User: What surface does this minibinder cover on its target, a DUF2071 domain-containing protein from Gammaproteobacteria?

Target: MQHVTRGPEPAEQNALPVTDRPWQRLRFADHLVPRPPVSGINVRCRLEHFAIVSYAVDPAQLRRLIPPRFMLDTLMIDGRERGLVSAVPFRNVDFTLAAYPCPYLRMGQTDYRAYIIDRLTGERAVWFFGTTLDSWALPIPRHVWQQPWHRGRLRFDCALDPSASRYEHYRLHTAAPEASVELSLTQRDVPPPTYPGFPDEETALVYLTHPLVGFFHRRRDGHLGAYRVWHDQLKVTPGRLLNARFDFFARLGLVSLAEQQHPHSVLMQPINDFTVFLPPTRLEPE

Starting binder: MSPREIVLKVFRDIGQHSIADFLDEVFDRHPGLSEKKIVAAIIELYYLYADDEEEFKEALDEALS

Co-folded model of the target and the binder:
């Protein structure tokens, strides 16, 4: 493996001609798609208090957890190759079937994901390590559910400045045996973001917000599954971490509690709209 | 249409007649729960387990027991 002597820094990236790095640039214009047709069982929901808290990690730790079908979508940060992982908390509101009037549900959720490229298709995607869900229907304990799903109780305590639509505070507490969370964010006094490893802001936002497929291990048979979502361009804005404790990331050996105080980036949006396509695709064994 | 009728129609419309028959029996086994609560459990658990009919059925029975 060759080491680069120096990775790009924000100031040095600004000094390089744009045309010298075309493969690293992503544009929403090339990735936005119209919503595919929906069936009556597909889900429409809104995601309230949506946040993406991301950390740069050792790619060797990701390689251990992610099947070889997927390339790790890595970046050069401070002369080192790094992968990104994110914790993505939100509250599902207005969760309902897409084509028929049916009960609107509210469920807190936190996804834990990495960023990958599917070797077979070239598609940018996410890998789900696990999800915590605050669901009336998920009984506790579920010992057979050792993999991506954790029952938890998510409590959001958030306040927006109405004049600016910016969070004064954003607090999340999650009670979950193996995936507890204490999270505090703000949008006060947020320095301009640098998005280390990305050539520009639009590339970072496409990378972090616009994968529309997620892969996971199926719980019963361990084969690969995939589910698809659709959303328009998310209108996220930068935030600042005040404190974080994501026990699940520490448990996976990906981000120690100390490292969790120094995120790569924090993105926040008060509300957005998603479509979830069901059923997920079952992938045939290779 | 009642919540029960809506959800049974949705599954039948997508060709999932075995699931729809099972769900009809679930409503019958839980006359003390509101139909809205049963439908909410169905939707949540199908969201999570749609790729495995046996797991969906087991999770639903456990959630409502």
């Amino acid at each position: 493996m060759q080491h680069v002597t120096r990775g790009p820094e924000p100031a040095e990236q600004n000094a390089l001609p744009v045309t010298d790095r075309p493969w690293q640039r992503l544009r929403f214009a090339d990735h936005l798609v119209p919503r595919p047709p929906v069936s009556g069982i597909n889900v429409r929901c809104r995601l309230e208090h949506f946040a993406i808290v991301s950390y740069a990690v050792d790619p060797a730790q990701l390689r251990r957890l992610i099947p070889p079908r997927f390339m790790l979508d890595t970046l050069m940060i401070d002369g080192r190759e790094r992968g990104l992982v994110s914790a993505v908390p939100f509250r599902n509101v207005d969760f309902t079937l897409a084509a028929y009037p049916c009960p609107y549900l509210r469920m807190g959720q936190t996804d834990y994901r990495a960023y990958i490229i599917d070797r077979l298709t070239g598609e940018r995607a996410v890998w789900f390590f696990g999800t915590t869900l605050d669901s009336w229907a998920l009984p506790i304990p579920r010992h057979v559910w050792q993999q991506p799903w954790h029952r938890g109780r998510l409590r959001f305590d958030c306040a927006l400045d109405p004049s600016a639509s910016r969070y004064e505070h954003y607090r999340l507490h999650t009670a979950a045996p193996e995936a507890s969370v204490e999270l505090s964010l703000t949008q006060r006094d947020v320095p301009p973001p640098t998005y280390p490893g990305f050539p520009d802001e639009e590339t970072a936002l496409v990378y972090l917000t616009h994968p529309l497929v997620g892969f996971f291990h199926r719980r019963r048979d361990g084969h690969l599954g995939a589910y698809r979502v659709w959303h328009d361009q998310l209108k996220v804005t930068p935030g600042r971490l005040l404190n974080a404790r994501f026990d699940f990331f520490a448990r996976l050996g990906l981000v120690s509690l100390a490292e969790q105080q120094h995120p790569h980036s924090v993105l926040m949006q008060p509300i957005n709209d998603f479509t979830v396509f069901l059923p997920p695709t079952r992938l045939e064994p290779e | 249409m009642s919540p029960r009728e809506i959800v049974l129609k949705v599954f039948r419309d997508i060709g999932q007649h075995s699931i729809a028959d099972f769900l009809d029996e679930v409503f019958d086994r839980h006359p003390g729960l509101s139909e809205k609560k049963i439908v909410a459990a169905i939707i949540e658990l199908y969201y999570l387990y749609a790729d495995d009919e046996e797991e969906f059925k087991e999770a639903l029975d456990e959630a409502l027991s």

Reply: It covers largely hydrophobic strands and their surrounding loops. Binder helix 3 lies across target F95, L97, L133 and W149, while helix 1 meets target I41 and Y100. The following loop and helix, after helix 3, face target arginines R218, R219 and R220. All structures and binding outcomes here are computed predictions, not measurements.

User: What does the binder mutation F11W do?

Reply: Predicted binding is weaker than for the parent, meaning the best design so far. In helix 1, F11 rests against target I41. The variant has no reliable placement, so crowding by the larger ring is only a guess.

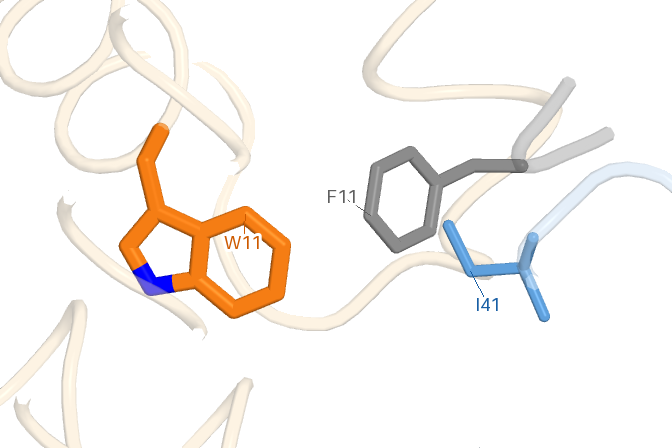
F11W overlaid on the parent's pose near target I41, with the old side chain gray, the new one orange and the target blue. Each close-up shows one of several predicted models, with close polar atoms joined by dashes; the text counts only contacts that most of the models share.

User: How about K9E?

Reply: Predicted affinity is about unchanged, and the parent stays. K9 in helix 1 only grazes target Y100, which may be why reversing its charge matters little, although the variant's position is uncertain.

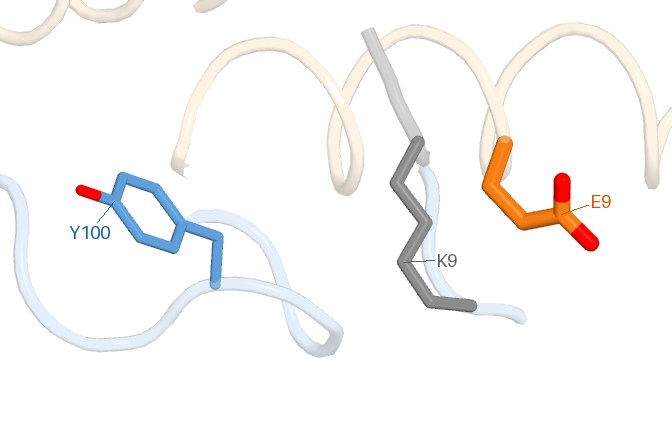
K9E beside target Y100.

User: And Y47V?

Reply: It is roughly level by the score, so tyrosine stays. Y47 in helix 3 contacts target F95, V276 and L278. Valine keeps F95 and L278, suggesting that a smaller hydrophobic group can suffice in this parent.

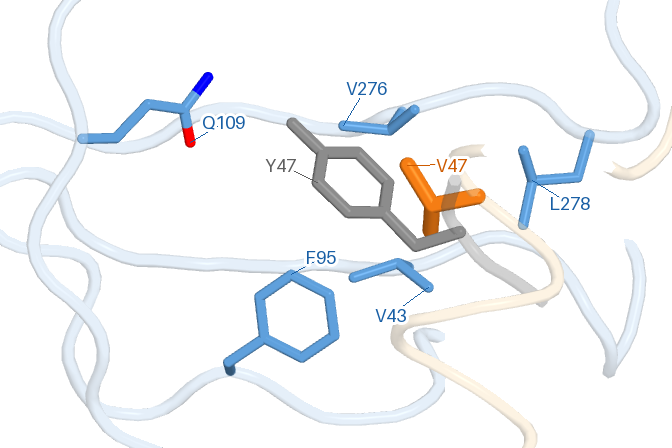
Y47V among target F95, V276 and L278.

User: What happens with D51Y?

Reply: Predicted affinity rises sharply, and this variant becomes the parent. In the loop after helix 3, D51 touches target P280 and forms a salt bridge and a backbone hydrogen bond with R218. Tyrosine instead lies against target F216, R218, P280 and R282 and hydrogen bonds to the backbone of R219. Binder D52 also switches its salt bridge from target R220 to R282. Aromatic rings pack well against arginine and proline, so broader contact plausibly outweighs the lost charge pair.

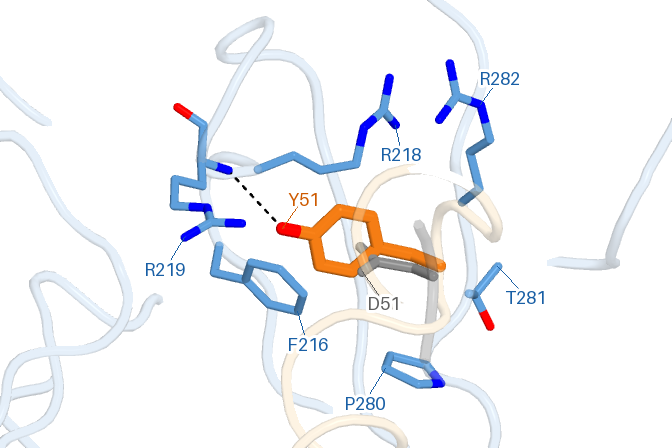
D51Y with target F216, R218, R219, P280 and R282.

User: How does E62M compare?

Reply: It underperforms in silico. In this parent, E62 of helix 4 has no steady partner. Methionine reaches target V144, but binder Y47 loses target W149 and binder L48 loses target L138. New hydrogen bonds appear too, so the contacts leave the cause unclear.

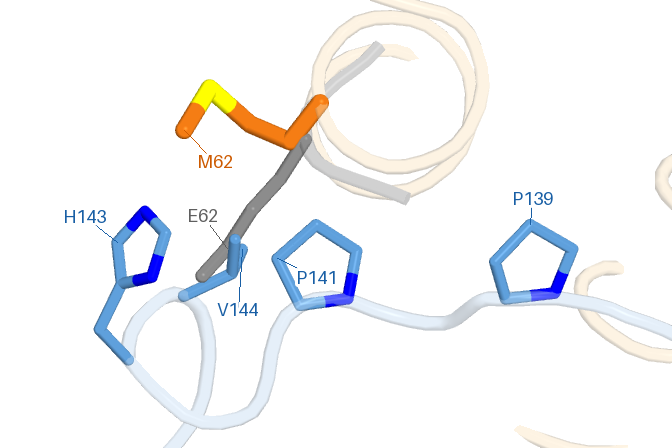
E62M near target P139, H143 and V144.

User: What about L45I?

Reply: The modelled interaction gets weaker. This helix 3 side chain moves from target A137 to L138. Despite gains elsewhere, binder A41 loses target W136, and binder Y47 loses target W149 and L278. Isoleucine branches closer to the backbone, which may alter how the helix sits.

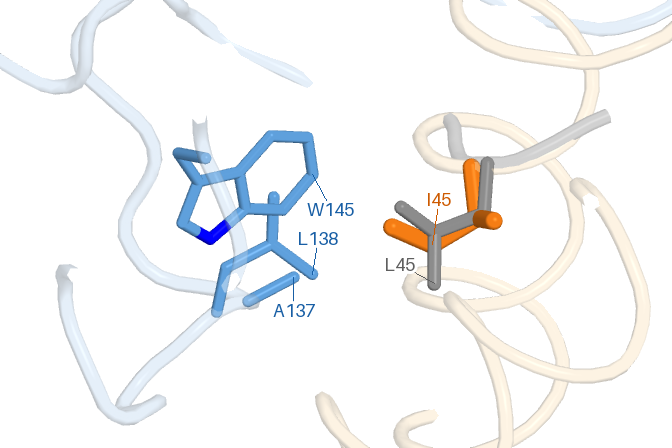
L45I beside target A137, L138 and W145.

User: What does the Y51G trial show?

Reply: Predicted binding is far weaker. Glycine gives up the ring's contacts and makes only a hydrogen bond between its backbone and that of target P280. The binder shifts, and its K37 and A41 leave target W136, suggesting that the tyrosine helps position the whole interface.

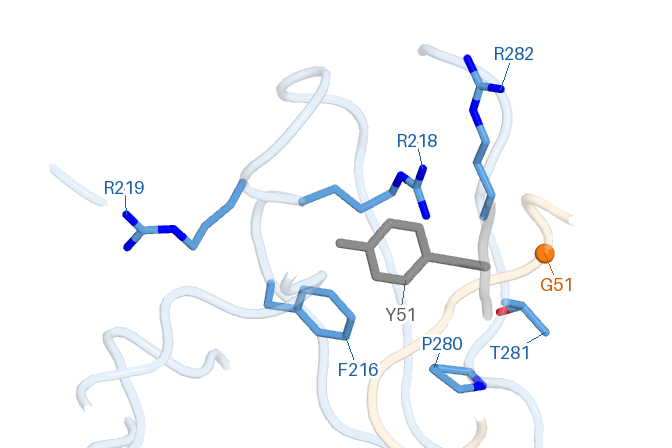
Y51G with target F216, R218 and P280.

User: And Y51E?

Reply: It is far inferior by the score, with no dependable bound arrangement. Glutamate complements the nearby target arginines in charge, but presumably cannot replace the ring against target F216 and P280.

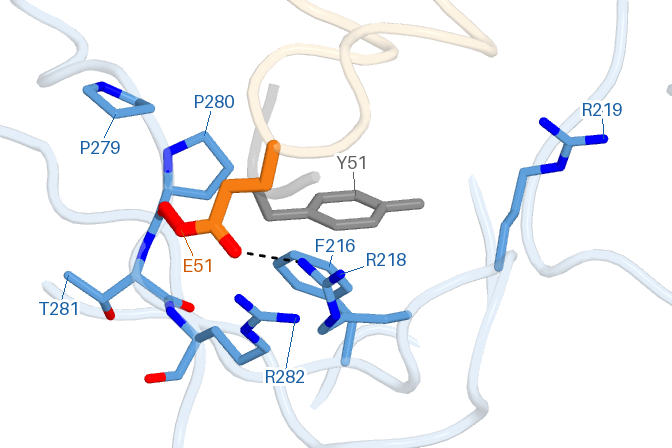
Y51E near target R218, R219 and R282.

User: How does V10F fare?

Reply: Predicted affinity falls steeply. V10 in helix 1 nestles against target G40, I41 and Y100. Phenylalanine may be too large for that space, though the variant cannot be placed well enough to tell.

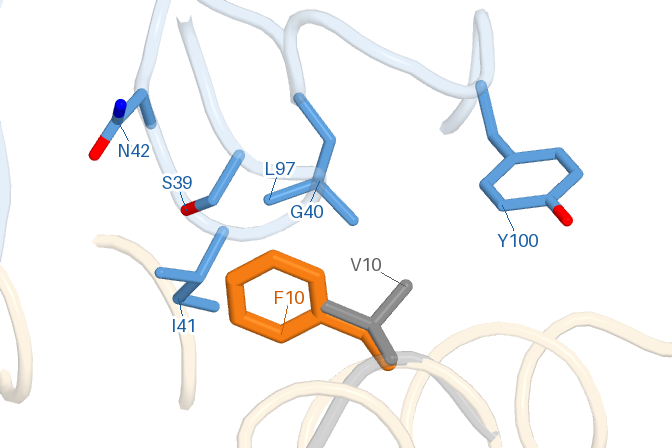
V10F overlaid on the parent's pose, with target G40, I41 and Y100.

User: What comes of V7L?

Reply: It outperforms the parent in silico and is carried forward alongside Y51. V7 in helix 1 makes no consistent target contact, whereas leucine reaches target Y100. Binder V10 also gains target A99, and the backbone of binder L48 hydrogen bonds to target Y227. The longer side chain seems to fill a gap beside the aromatic ring.

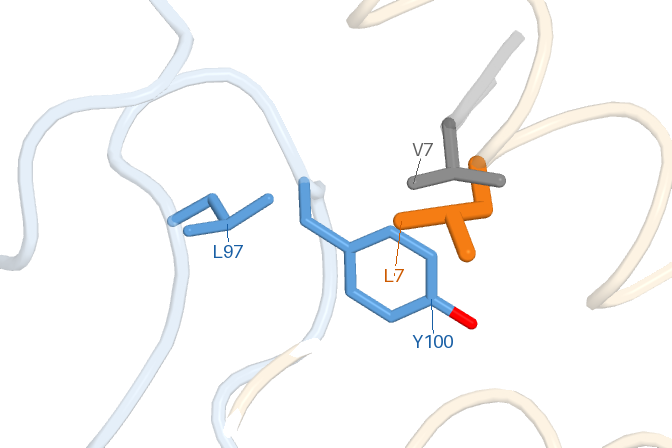
V7L beside target L97 and Y100.

User: What does I43Y do?

Reply: The modelled interaction gets much weaker. I43 in helix 3 sits on target F95, L97 and L105. Tyrosine trades F95 for C102, while binder I6, L7 and V10 lose target P101, Y100 and A99, respectively. Its bulk probably disturbs the fit of helix 1 against that loop.

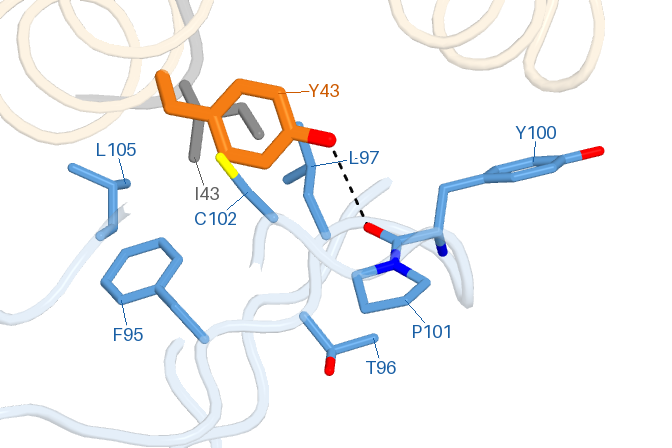
I43Y among target F95, L97, C102 and L105.

User: And I14K?

Reply: This mutation is inferior by the score. I14 in helix 1 touches target I41. Lysine keeps that contact and adds target S39, but binder helix 3 loses contacts with target W136 and A137. A charge may suit this hydrophobic spot poorly, though the distant losses have no obvious cause.

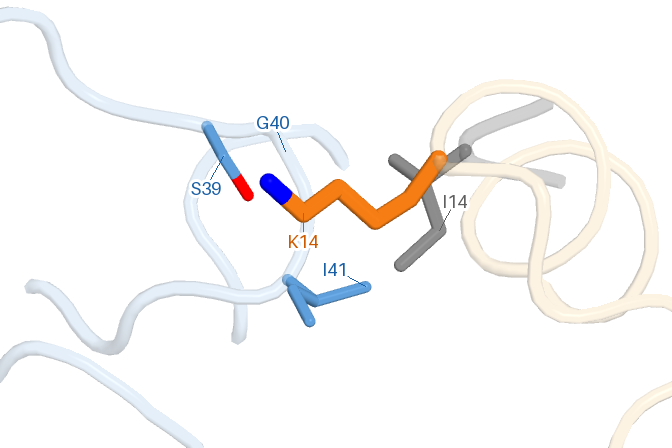
I14K next to target S39, G40 and I41.

User: How about Y51W?

Reply: It underperforms by a wide margin in silico. Tryptophan keeps target F216, R218 and P280 and adds Y227, but loses R282 and the hydrogen bond to R219. Binder L7 also leaves target Y100. A larger aromatic surface apparently cannot replace tyrosine's fit.

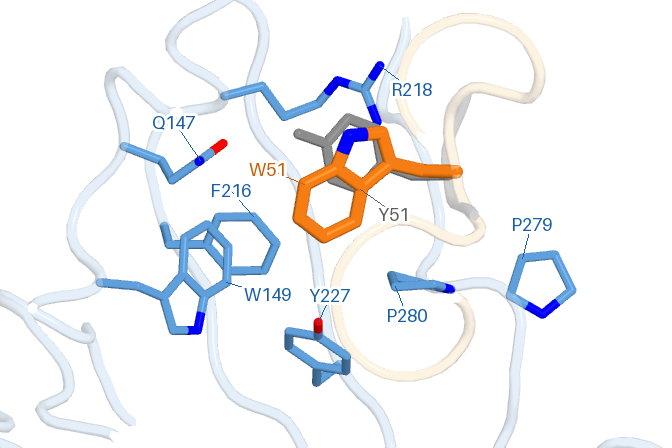
Y51W with target F216, R218, Y227 and P280.

User: What happens with E55W?

Reply: Predicted binding is much weaker. E55 in helix 4 lies against target R219 and R220, forming a salt bridge with R219. Tryptophan retains only R220, and binder Y49 and Y51 lose their links to target R219. The glutamate may hold that arginine in place for its neighbours.

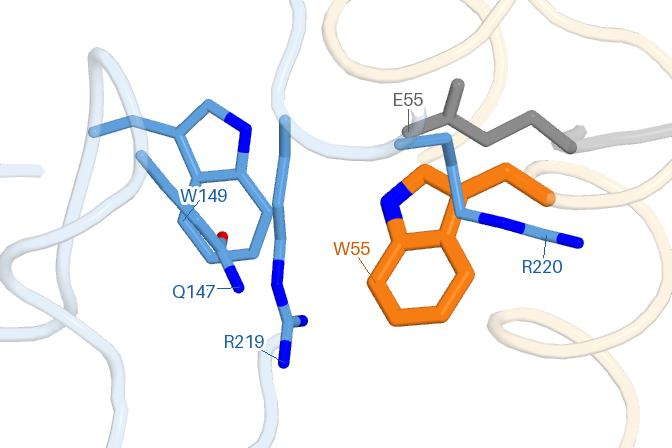
E55W beside target R219 and R220.

User: And Y51F?

Reply: Predicted affinity falls a long way. Phenylalanine lacks the hydroxyl that bonds to the backbone of target R219. Its ring merely brushes target R218, and the binder shifts. This suggests that the hydroxyl secures the ring in its site.

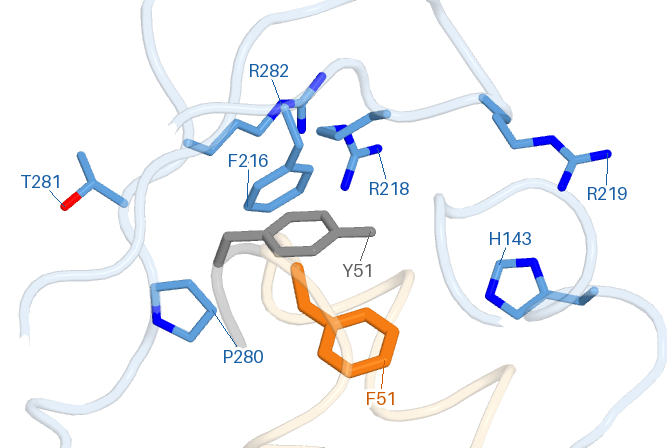
Y51F near target F216, R218 and R219.

User: How does Y51D fare in this parent?

Reply: It is far inferior by the score. Aspartate restores the starting salt bridge to target R218 and touches P280, but gives up F216, R282 and the bond to R219. Binder D52 also loses its salt bridge to target R282. Charge again seems a poor substitute for tyrosine.

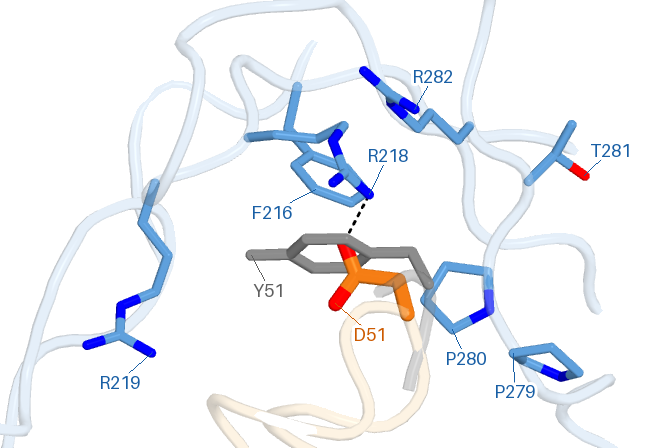
Y51D with target R218, P280 and R282.

User: What about P3F?

Reply: The modelled interaction gets far weaker. P3 in helix 1 hardly meets target Y100. Phenylalanine contacts target C102 and P103 and makes a backbone hydrogen bond to Y100, while binder L48 loses its bond to target Y227. These contacts do not readily explain so large a drop, but proline may help shape the start of the helix.

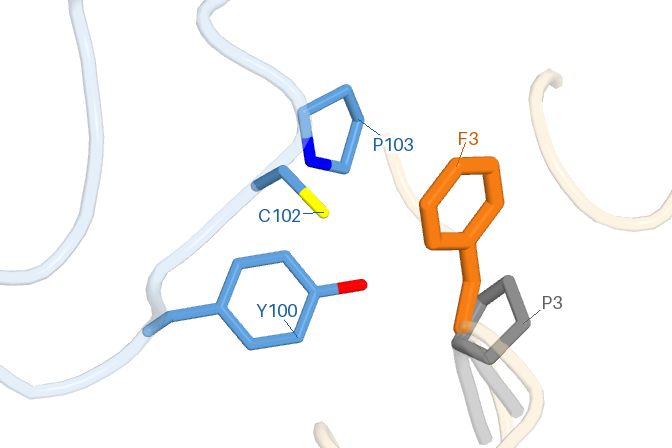
P3F beside target Y100, C102 and P103.

User: Which design is best overall?

Reply: The one carrying D51Y and V7L, which has a confidently modelled interface and far stronger predicted binding than the start.

Its sequence is: MSPREILLKVFRDIGQHSIADFLDEVFDRHPGLSEKKIVAAIIELYYLYAYDEEEFKEALDEALS

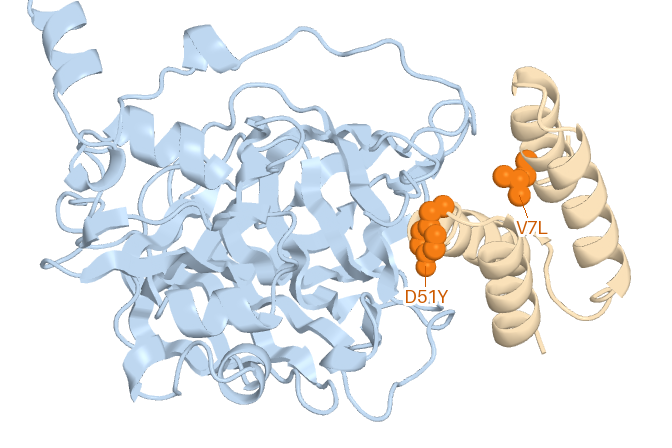
The final complex, with the target pale blue, the binder pale orange and binder L7 and Y51 as orange spheres.

User: So what does this target want from a binder?

Reply: The predictions favor tyrosine at binder position 51, with its ring among target F216, R218, P280 and R282 and its hydroxyl bonded to the backbone of R219. Glycine, either acid, phenylalanine and tryptophan all fall far short. Nearby, they favor glutamate over tryptophan at binder position 55, where it pairs with target R219.

Across the hydrophobic surface, they favor closely fitting nonpolar side chains. In helix 1, that means L7 against target Y100, with V10, F11 and I14 around target I41. In helix 3, it means I43 on target F95, L97 and L105, and L45 on target A137. Binder positions 9 and 47 appear more tolerant, though each has only one substitution to judge by.

The binder changes to avoid, by these predictions, are extra aromatic bulk at 3, 10, 11 or 43, lysine at 14, isoleucine at 45 and methionine at 62. A new local contact often comes at the cost of others across the interface.